# Side-chain substitutions in a minibinder against an Ead/Ea22-like protein

The target is an Ead/Ea22-like family protein from Enterobacteriaceae.

Target sequence: MKPTLTAELRGELHKLATDAHELGIIKRYSKGIEANKRFAATATPLTVLALLDELEAKEKHIAELEARTVTVSLPDVMPPEAAPAHYWGSGESMAYADGYNKSTADLKASFAQACSSAGVNVEFE

Starting binder sequence: GKVEEAMSIYKEIYKKMDDIKSKFYKAAGKWEKSDSEEDKEEFKKVRKEAKKSHKEIKKLTKKLGKLVESILLSDEAPDFIKQMKEFHS

Predicted structure:
């Protein structure tokens, strides 16, 4: 029977594998030999098969999520300091930056609405 | 088809926004260094051009939104999702 891969078991496996790897480099070292024995006793073939099954299940879950998620990379916002600072009258240069950033916001809203209406996840980068 | 049209509109919006941003940084930077009336007038010209382009982008964005919604409600959604992911990769 395959073991349940609890956080406790995964943590134990990580520690045992780490110890076996690090201490096992030293030949004829009793602590390295003991670390390898403990690792082998815990990392049985059934435990490895359970890890592989979990990996496959997670890969399938990720693929299902990605199949129903639209990814949109928005153009970078235009920061206010991009306009010449000493020419700031009543905000003419700021109005230009606001117009560009409004186009970005409109594109974001358009995708968000379309995805929401269709029951599809949207991710903005 | 619908997916091809949507990708074309999306790419056009992205290119228009990138072109506007590039022109703005160039004109702003030049005016900042020179502090000249000539470069000030060029910056104002770039702003007027961007306002016109923003109106065009707004129309394209509305058209894109309706088209994307239609695609996502159809069996073409997986193809669209894949193409959007590839475009940004």

All structures and binding effects described here are inferred by computation, not observed in experiments.

## Round 1: M17I

Substituting M17I in the first helix of the starting binder leaves predicted binding about unchanged. Methionine reaches target P75, Y100, S103 and T104, whereas the shorter isoleucine keeps only P75 and Y100. New contacts nearby, including a hydrogen bond from binder K21 to the backbone of target D76, may offset the loss. The starting design remains the parent, the best design so far, on which the next round builds.

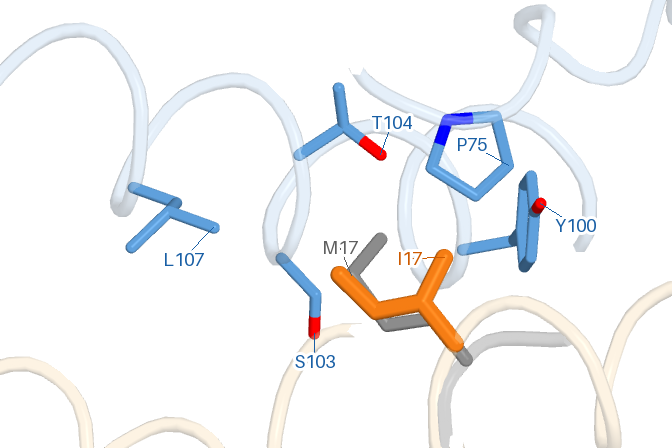
M17I beside target P75, Y100, S103 and T104, with the old side chain in gray, the new one in orange and target residues in blue. Throughout, dashed lines are the polar contacts of just the one model drawn; the text goes by what most predictions agree on, which may be fewer bonds.

## Round 2: E32A + R47K

The pair E32A + R47K ranks level with the parent. In helix 1, alanine touches target Y87 where glutamate touched P84. In helix 2, lysine gives up arginine's packing against target E92 but preserves the salt bridge, so either positive side chain appears to suit this acidic partner. Neither substitution is kept.

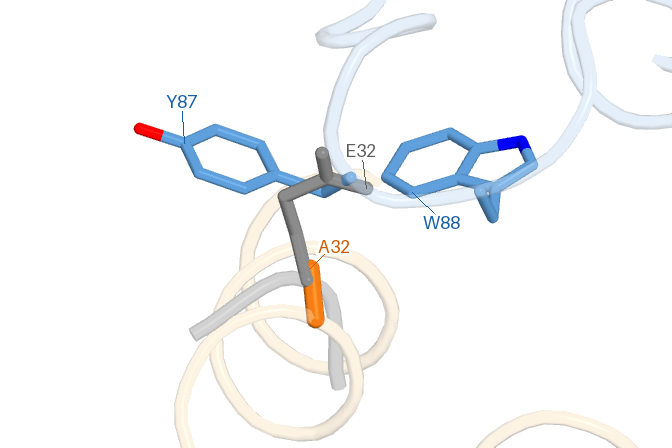
E32A near target Y87 and W88, with the old binder superimposed on the new pose.

## Round 3: L72I

L72I is predicted to weaken binding greatly. Near the end of helix 2, leucine sits among target V70, C115, A118 and V120. Isoleucine loses V70 and C115, and hydrogen bonds from binder G65 and E69 to target S110 and S117 also disappear.

The two side chains are equal in size, so shape is the likely cause: isoleucine branches next to the backbone and may fit this hydrophobic patch poorly. Leucine stays.

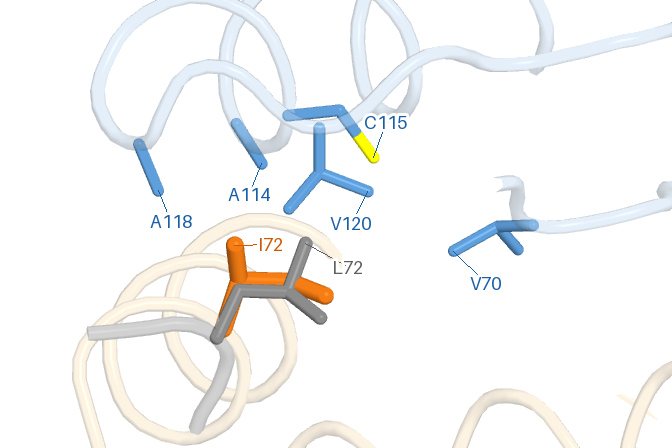
L72I among target V70, A114, C115, A118 and V120.

## Round 4: F24G + A28I

With F24G + A28I, both in helix 1, predicted binding is improved. Phenylalanine lies against target M78, A82 and Y96, while glycine makes only a backbone hydrogen bond to Y96. Isoleucine, like alanine before it, meets target P84.

Elsewhere, binder F43 now reaches target Y96, and binder I20 reaches target Y100. Removing the ring may let the helices settle closer as isoleucine adds nonpolar surface, but the two effects cannot be separated. This variant becomes the parent.

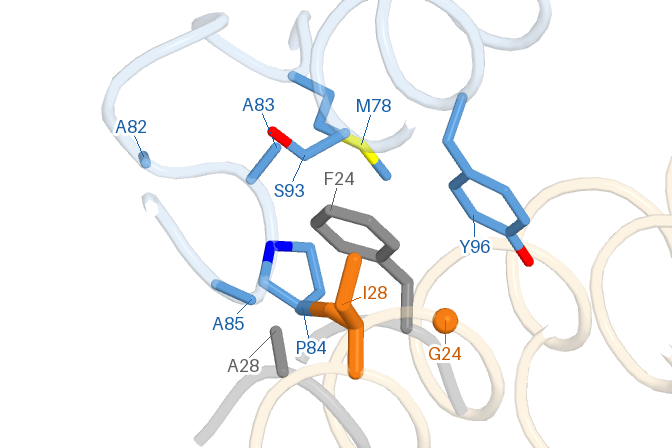
F24G + A28I with target M78, A82, P84 and Y96.

## Round 5: Y14L

Y14L is computed to be favorable. Tyrosine at this helix 1 position contacts target L74 and P75, and leucine retains just P75, so the contacts do not explain the gain. Leucine's stronger helical preference, or its lack of a hydroxyl to bury, might contribute. Y14L joins F24G + A28I in the parent.

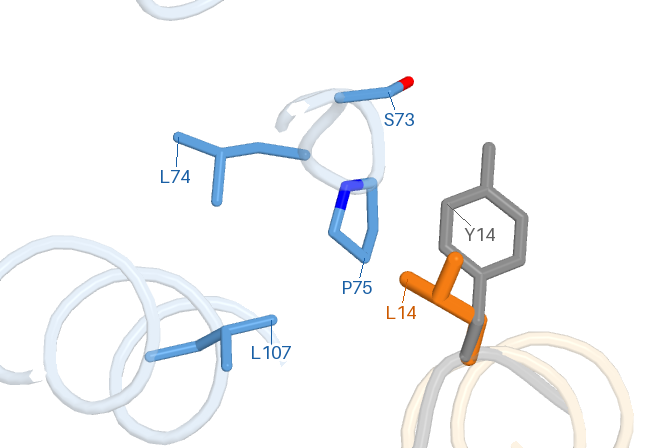
Y14L next to target S73, L74, P75 and L107.

## Round 6: K21R

K21R makes no appreciable difference to predicted binding. Arginine in helix 1 retains lysine's contacts with target M78 and Y100, and adds hydrogen bonds to Y100 and the backbones of target D76 and V77. Such bonds replace bonds to water and restrain a flexible side chain, which may cancel their benefit. The parent keeps lysine.

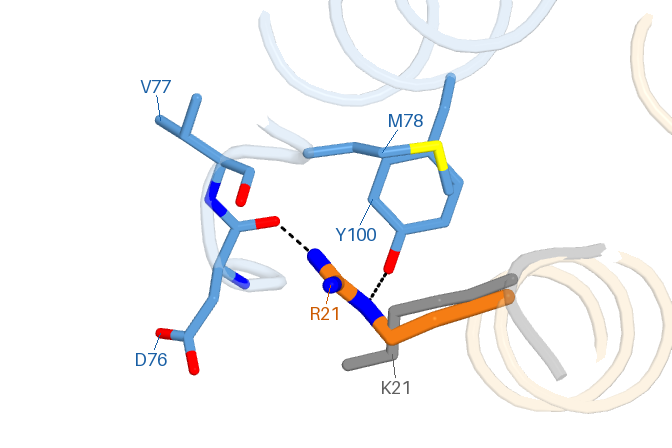
K21R with target D76, V77, M78 and Y100.

## Round 7: Y25F + E32Y

Together, Y25F + E32Y are computed to be neutral. Binder position 25 stays on target M78 and trades target W88 for A82. Farther along helix 1, the new tyrosine covers target P84 and Y87 just as glutamate does. Neither the old hydroxyl nor the negative charge seems essential, and the parent is retained.

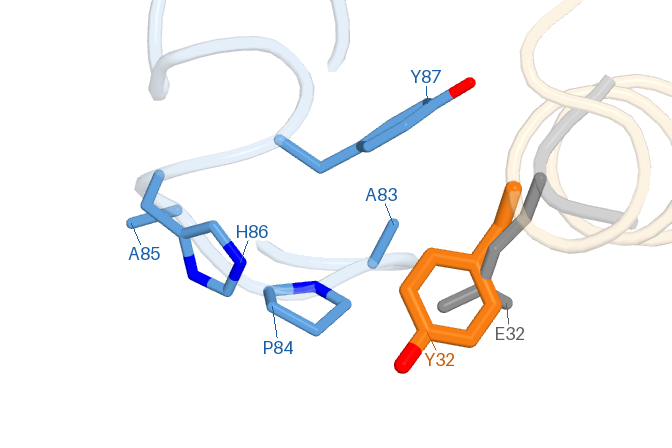
E32Y alongside target P84, H86 and Y87.

## Round 8: I20W + V68Y

The variant I20W + V68Y ranks far worse than the parent. Tryptophan in helix 1 preserves isoleucine's contacts with target Y96 and Y100 and adds G99. Tyrosine in helix 2 keeps target F111 but loses valine's contact with A114.

Binder Y10 also loses its hold on target V72 and S73, and binder T61 its backbone hydrogen bond to target S110. One or both rings may be too bulky, displacing other parts of the interface. The pair is discarded.

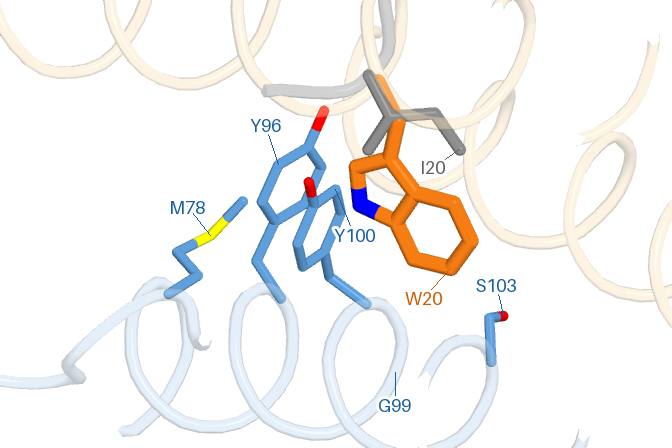
I20W against target Y96, G99 and Y100.

## Round 9: H88N

Predicted binding holds steady with H88N in helix 3. Histidine lies along target strand residues T71, V72 and S73, hydrogen bonding to the backbones of T71 and S73. The smaller asparagine keeps the T71 bond and still touches V72 and S73, which appears to be enough. The parent keeps histidine.

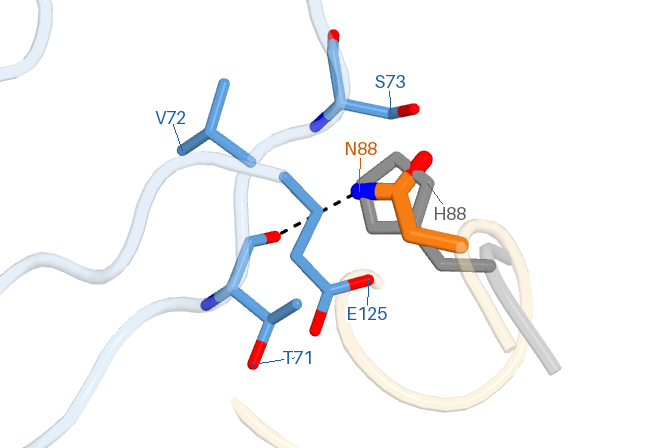
H88N by target T71, V72, S73 and E125.

## Round 10: G24Y + F43Y

G24Y + F43Y is computed to be unfavorable. Tyrosine at binder position 24 rests on target M78 and Y96, but glycine's backbone hydrogen bond to Y96 is gone. In helix 2, phenylalanine contacts target W88, E92 and Y96, whereas its replacement only grazes E92. Binder V46 also leaves target Y96.

A ring at position 24 may obstruct helix 2's approach to Y96, in keeping with round 4, although neither substitution is tested alone. Both are dropped.

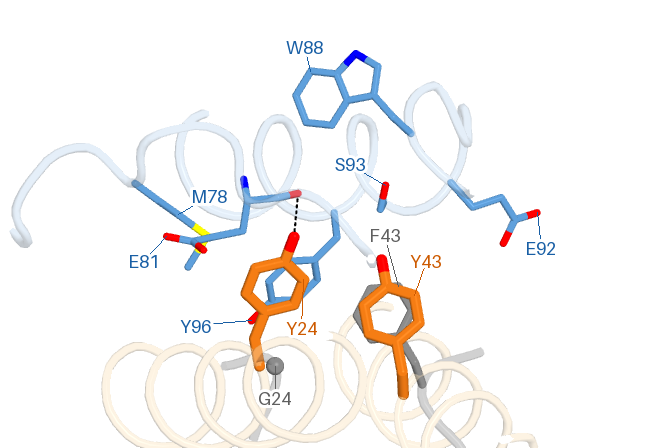
G24Y + F43Y around target M78, W88, E92 and Y96.

## Round 11: Y10F + E69H

Combining Y10F + E69H leaves the ranking about where it is. In helix 1, phenylalanine cannot make tyrosine's hydrogen bond to the target S73 backbone, but it keeps target V72 and F111 and adds L107. The ring may therefore matter more than the hydroxyl. In helix 2, histidine takes over glutamate's contacts with target A114 and S117. The parent stands.

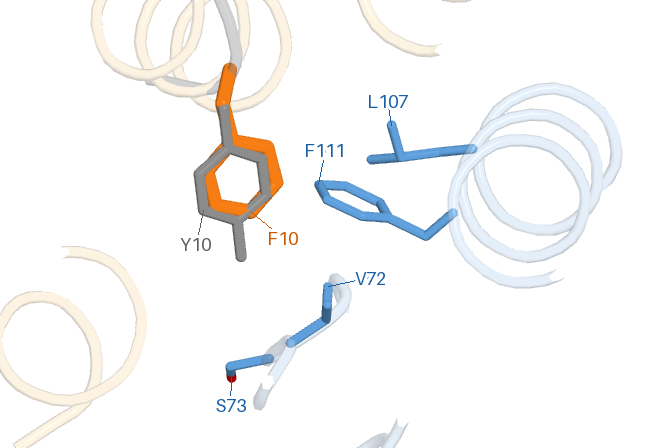
Y10F among target V72, S73, L107 and F111.

## Round 12: E32F + E69F

For E32F + E69F, predicted binding is essentially unchanged. Each ring keeps its glutamate's partners, with binder position 32 adding target H86 and position 69 adding target A118. Binder K44 forms a salt bridge with target E92, while binder W31 leaves target Y87. Extra hydrophobic surface at these sites seems to offer little, and neither substitution is adopted.

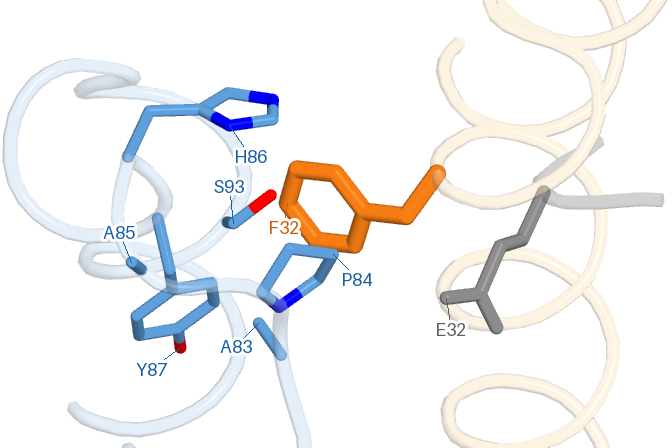
E32F near target P84, H86 and Y87.

## Round 13: F43R

F43R ranks on a par with the parent. Phenylalanine in helix 2 touches target W88, E92 and Y96, yet arginine finds no lasting partner on the target. The ring's contacts thus appear dispensable, which points toward G24Y as the problem in round 10 without proving it. Phenylalanine is retained.

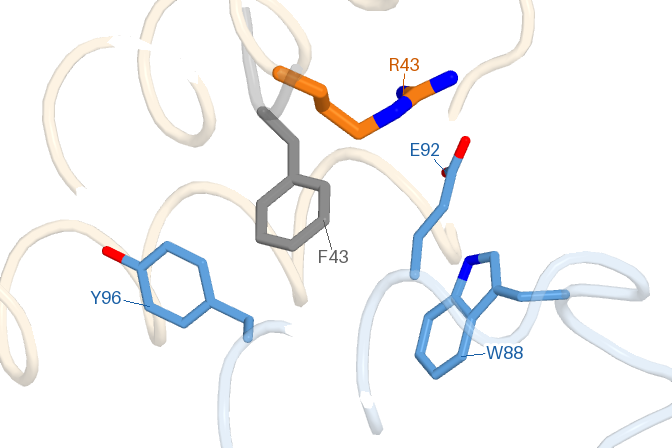
F43R with target W88, E92 and Y96.

## Round 14: E69L

The substitution E69L is computed to have little effect. Leucine keeps glutamate's contacts with target A114 and S117 and extends to A118. As with histidine and phenylalanine, the result suggests that this helix 2 position is fairly indifferent to charge and shape. The parent carries on unaltered.

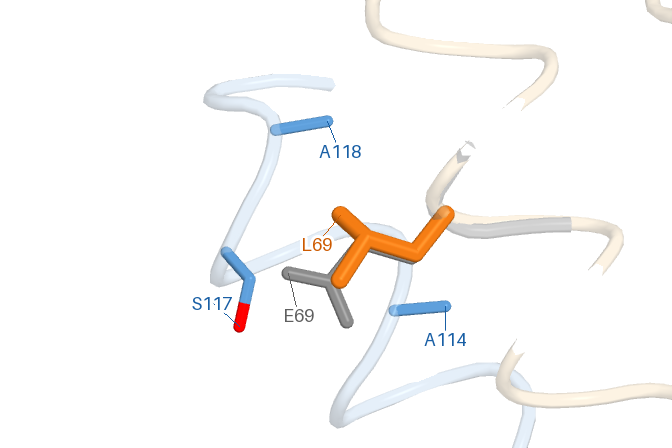
E69L facing target A114, S117 and A118.

## Round 15: I28V + H88F

I28V + H88F is predicted neither to strengthen nor to weaken binding appreciably. In the current parent, isoleucine spans target P84, Y87 and W88, while the shorter valine reaches only P84. Phenylalanine in helix 3 stays against target T71 and S73, without histidine's hydrogen bonds or its contact with V72. These losses seem tolerable, but the pair is not carried forward.

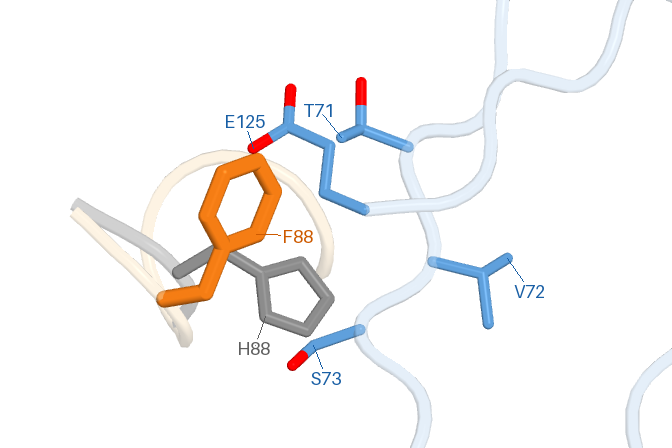
H88F beside target T71, V72 and S73.

## Round 16: H88Y

With H88Y, the design ranks about the same as the parent. Tyrosine leans on target T71 and E125, giving up V72, S73 and the hydrogen bonds to the strand. This is further evidence that the end of helix 3 needs no particular hydrogen bond. Histidine stays.

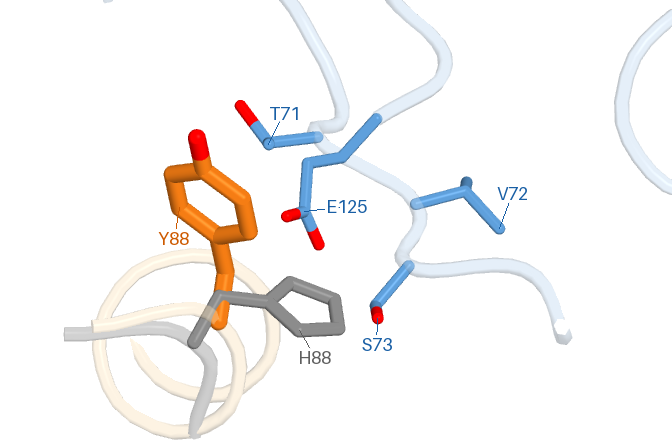
H88Y with target T71, V72, S73 and E125.

## Round 17: Y25F + W31F

Little changes in predicted binding under Y25F + W31F. Binder position 25 keeps target M78 but loses target W88, while position 31 shifts from target Y87 to W88. Binder K40 also picks up that tryptophan, so packing may simply be redistributed around the end of helix 1. Neither substitution enters the parent.

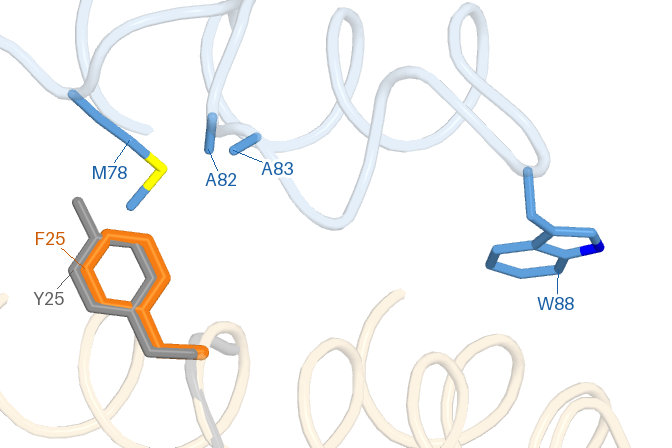
Y25F near target M78, A82, A83 and W88.

## Round 18: M17F + H88N

M17F + H88N is computed to be roughly neutral. Phenylalanine matches methionine's contacts with target P75, Y100, S103 and T104, and asparagine behaves as in round 9. Some contacts lapse elsewhere, including that of binder Y10 with target V72, but position 17 appears to have room for a ring. The parent is kept.

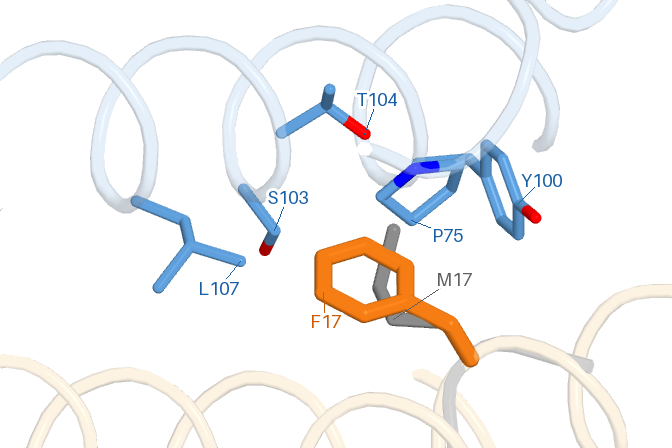
M17F among target P75, Y100, S103 and T104.

## What the target wants from a binder

The best design overall carries Y14L + F24G + A28I and ranks far better than the start, with a confidently predicted interface.

Its sequence: GKVEEAMSIYKEILKKMDDIKSKGYKAIGKWEKSDSEEDKEEFKKVRKEAKKSHKEIKKLTKKLGKLVESILLSDEAPDFIKQMKEFHS

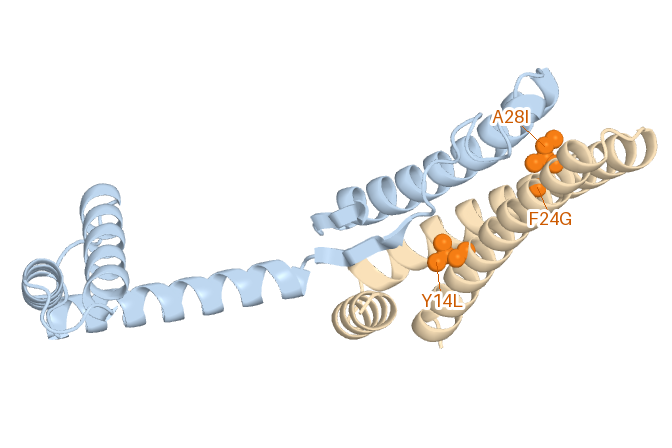
The whole final complex, with the target in pale blue, the binder in pale orange and the side chains that differ from the start as orange spheres.

The predictions favor a largely hydrophobic interface with closely matched shapes. On binder helix 2, they call for leucine at position 72, against target V70, C115, A118 and V120; even isoleucine is computed to be very costly there. They also favor compact aliphatic residues at binder positions 20 and 68, with isoleucine against target Y96 and Y100 and valine against target F111 and A114. Large rings at both together are best avoided.

Along binder helix 1, the preferred combination is glycine at 24, beside target Y96, with isoleucine at 28, on target P84, where valine also seems acceptable. A ring at 24 appears unfavorable, though that inference rests on paired substitutions. Leucine ranks above tyrosine at 14, next to target P75. Either tyrosine or phenylalanine serves at binder position 10, against target V72 and F111, and position 17 accepts methionine, isoleucine or phenylalanine.

Binder positions 21, 25, 31, 32, 43, 47, 69 and 88 each tolerate at least one alternative. Added hydrogen bonds at 21 and added nonpolar surface at 32 or 69 bring no predicted gain. Against this target, the predictions favor side chains that fit the available space over those that merely make more contacts.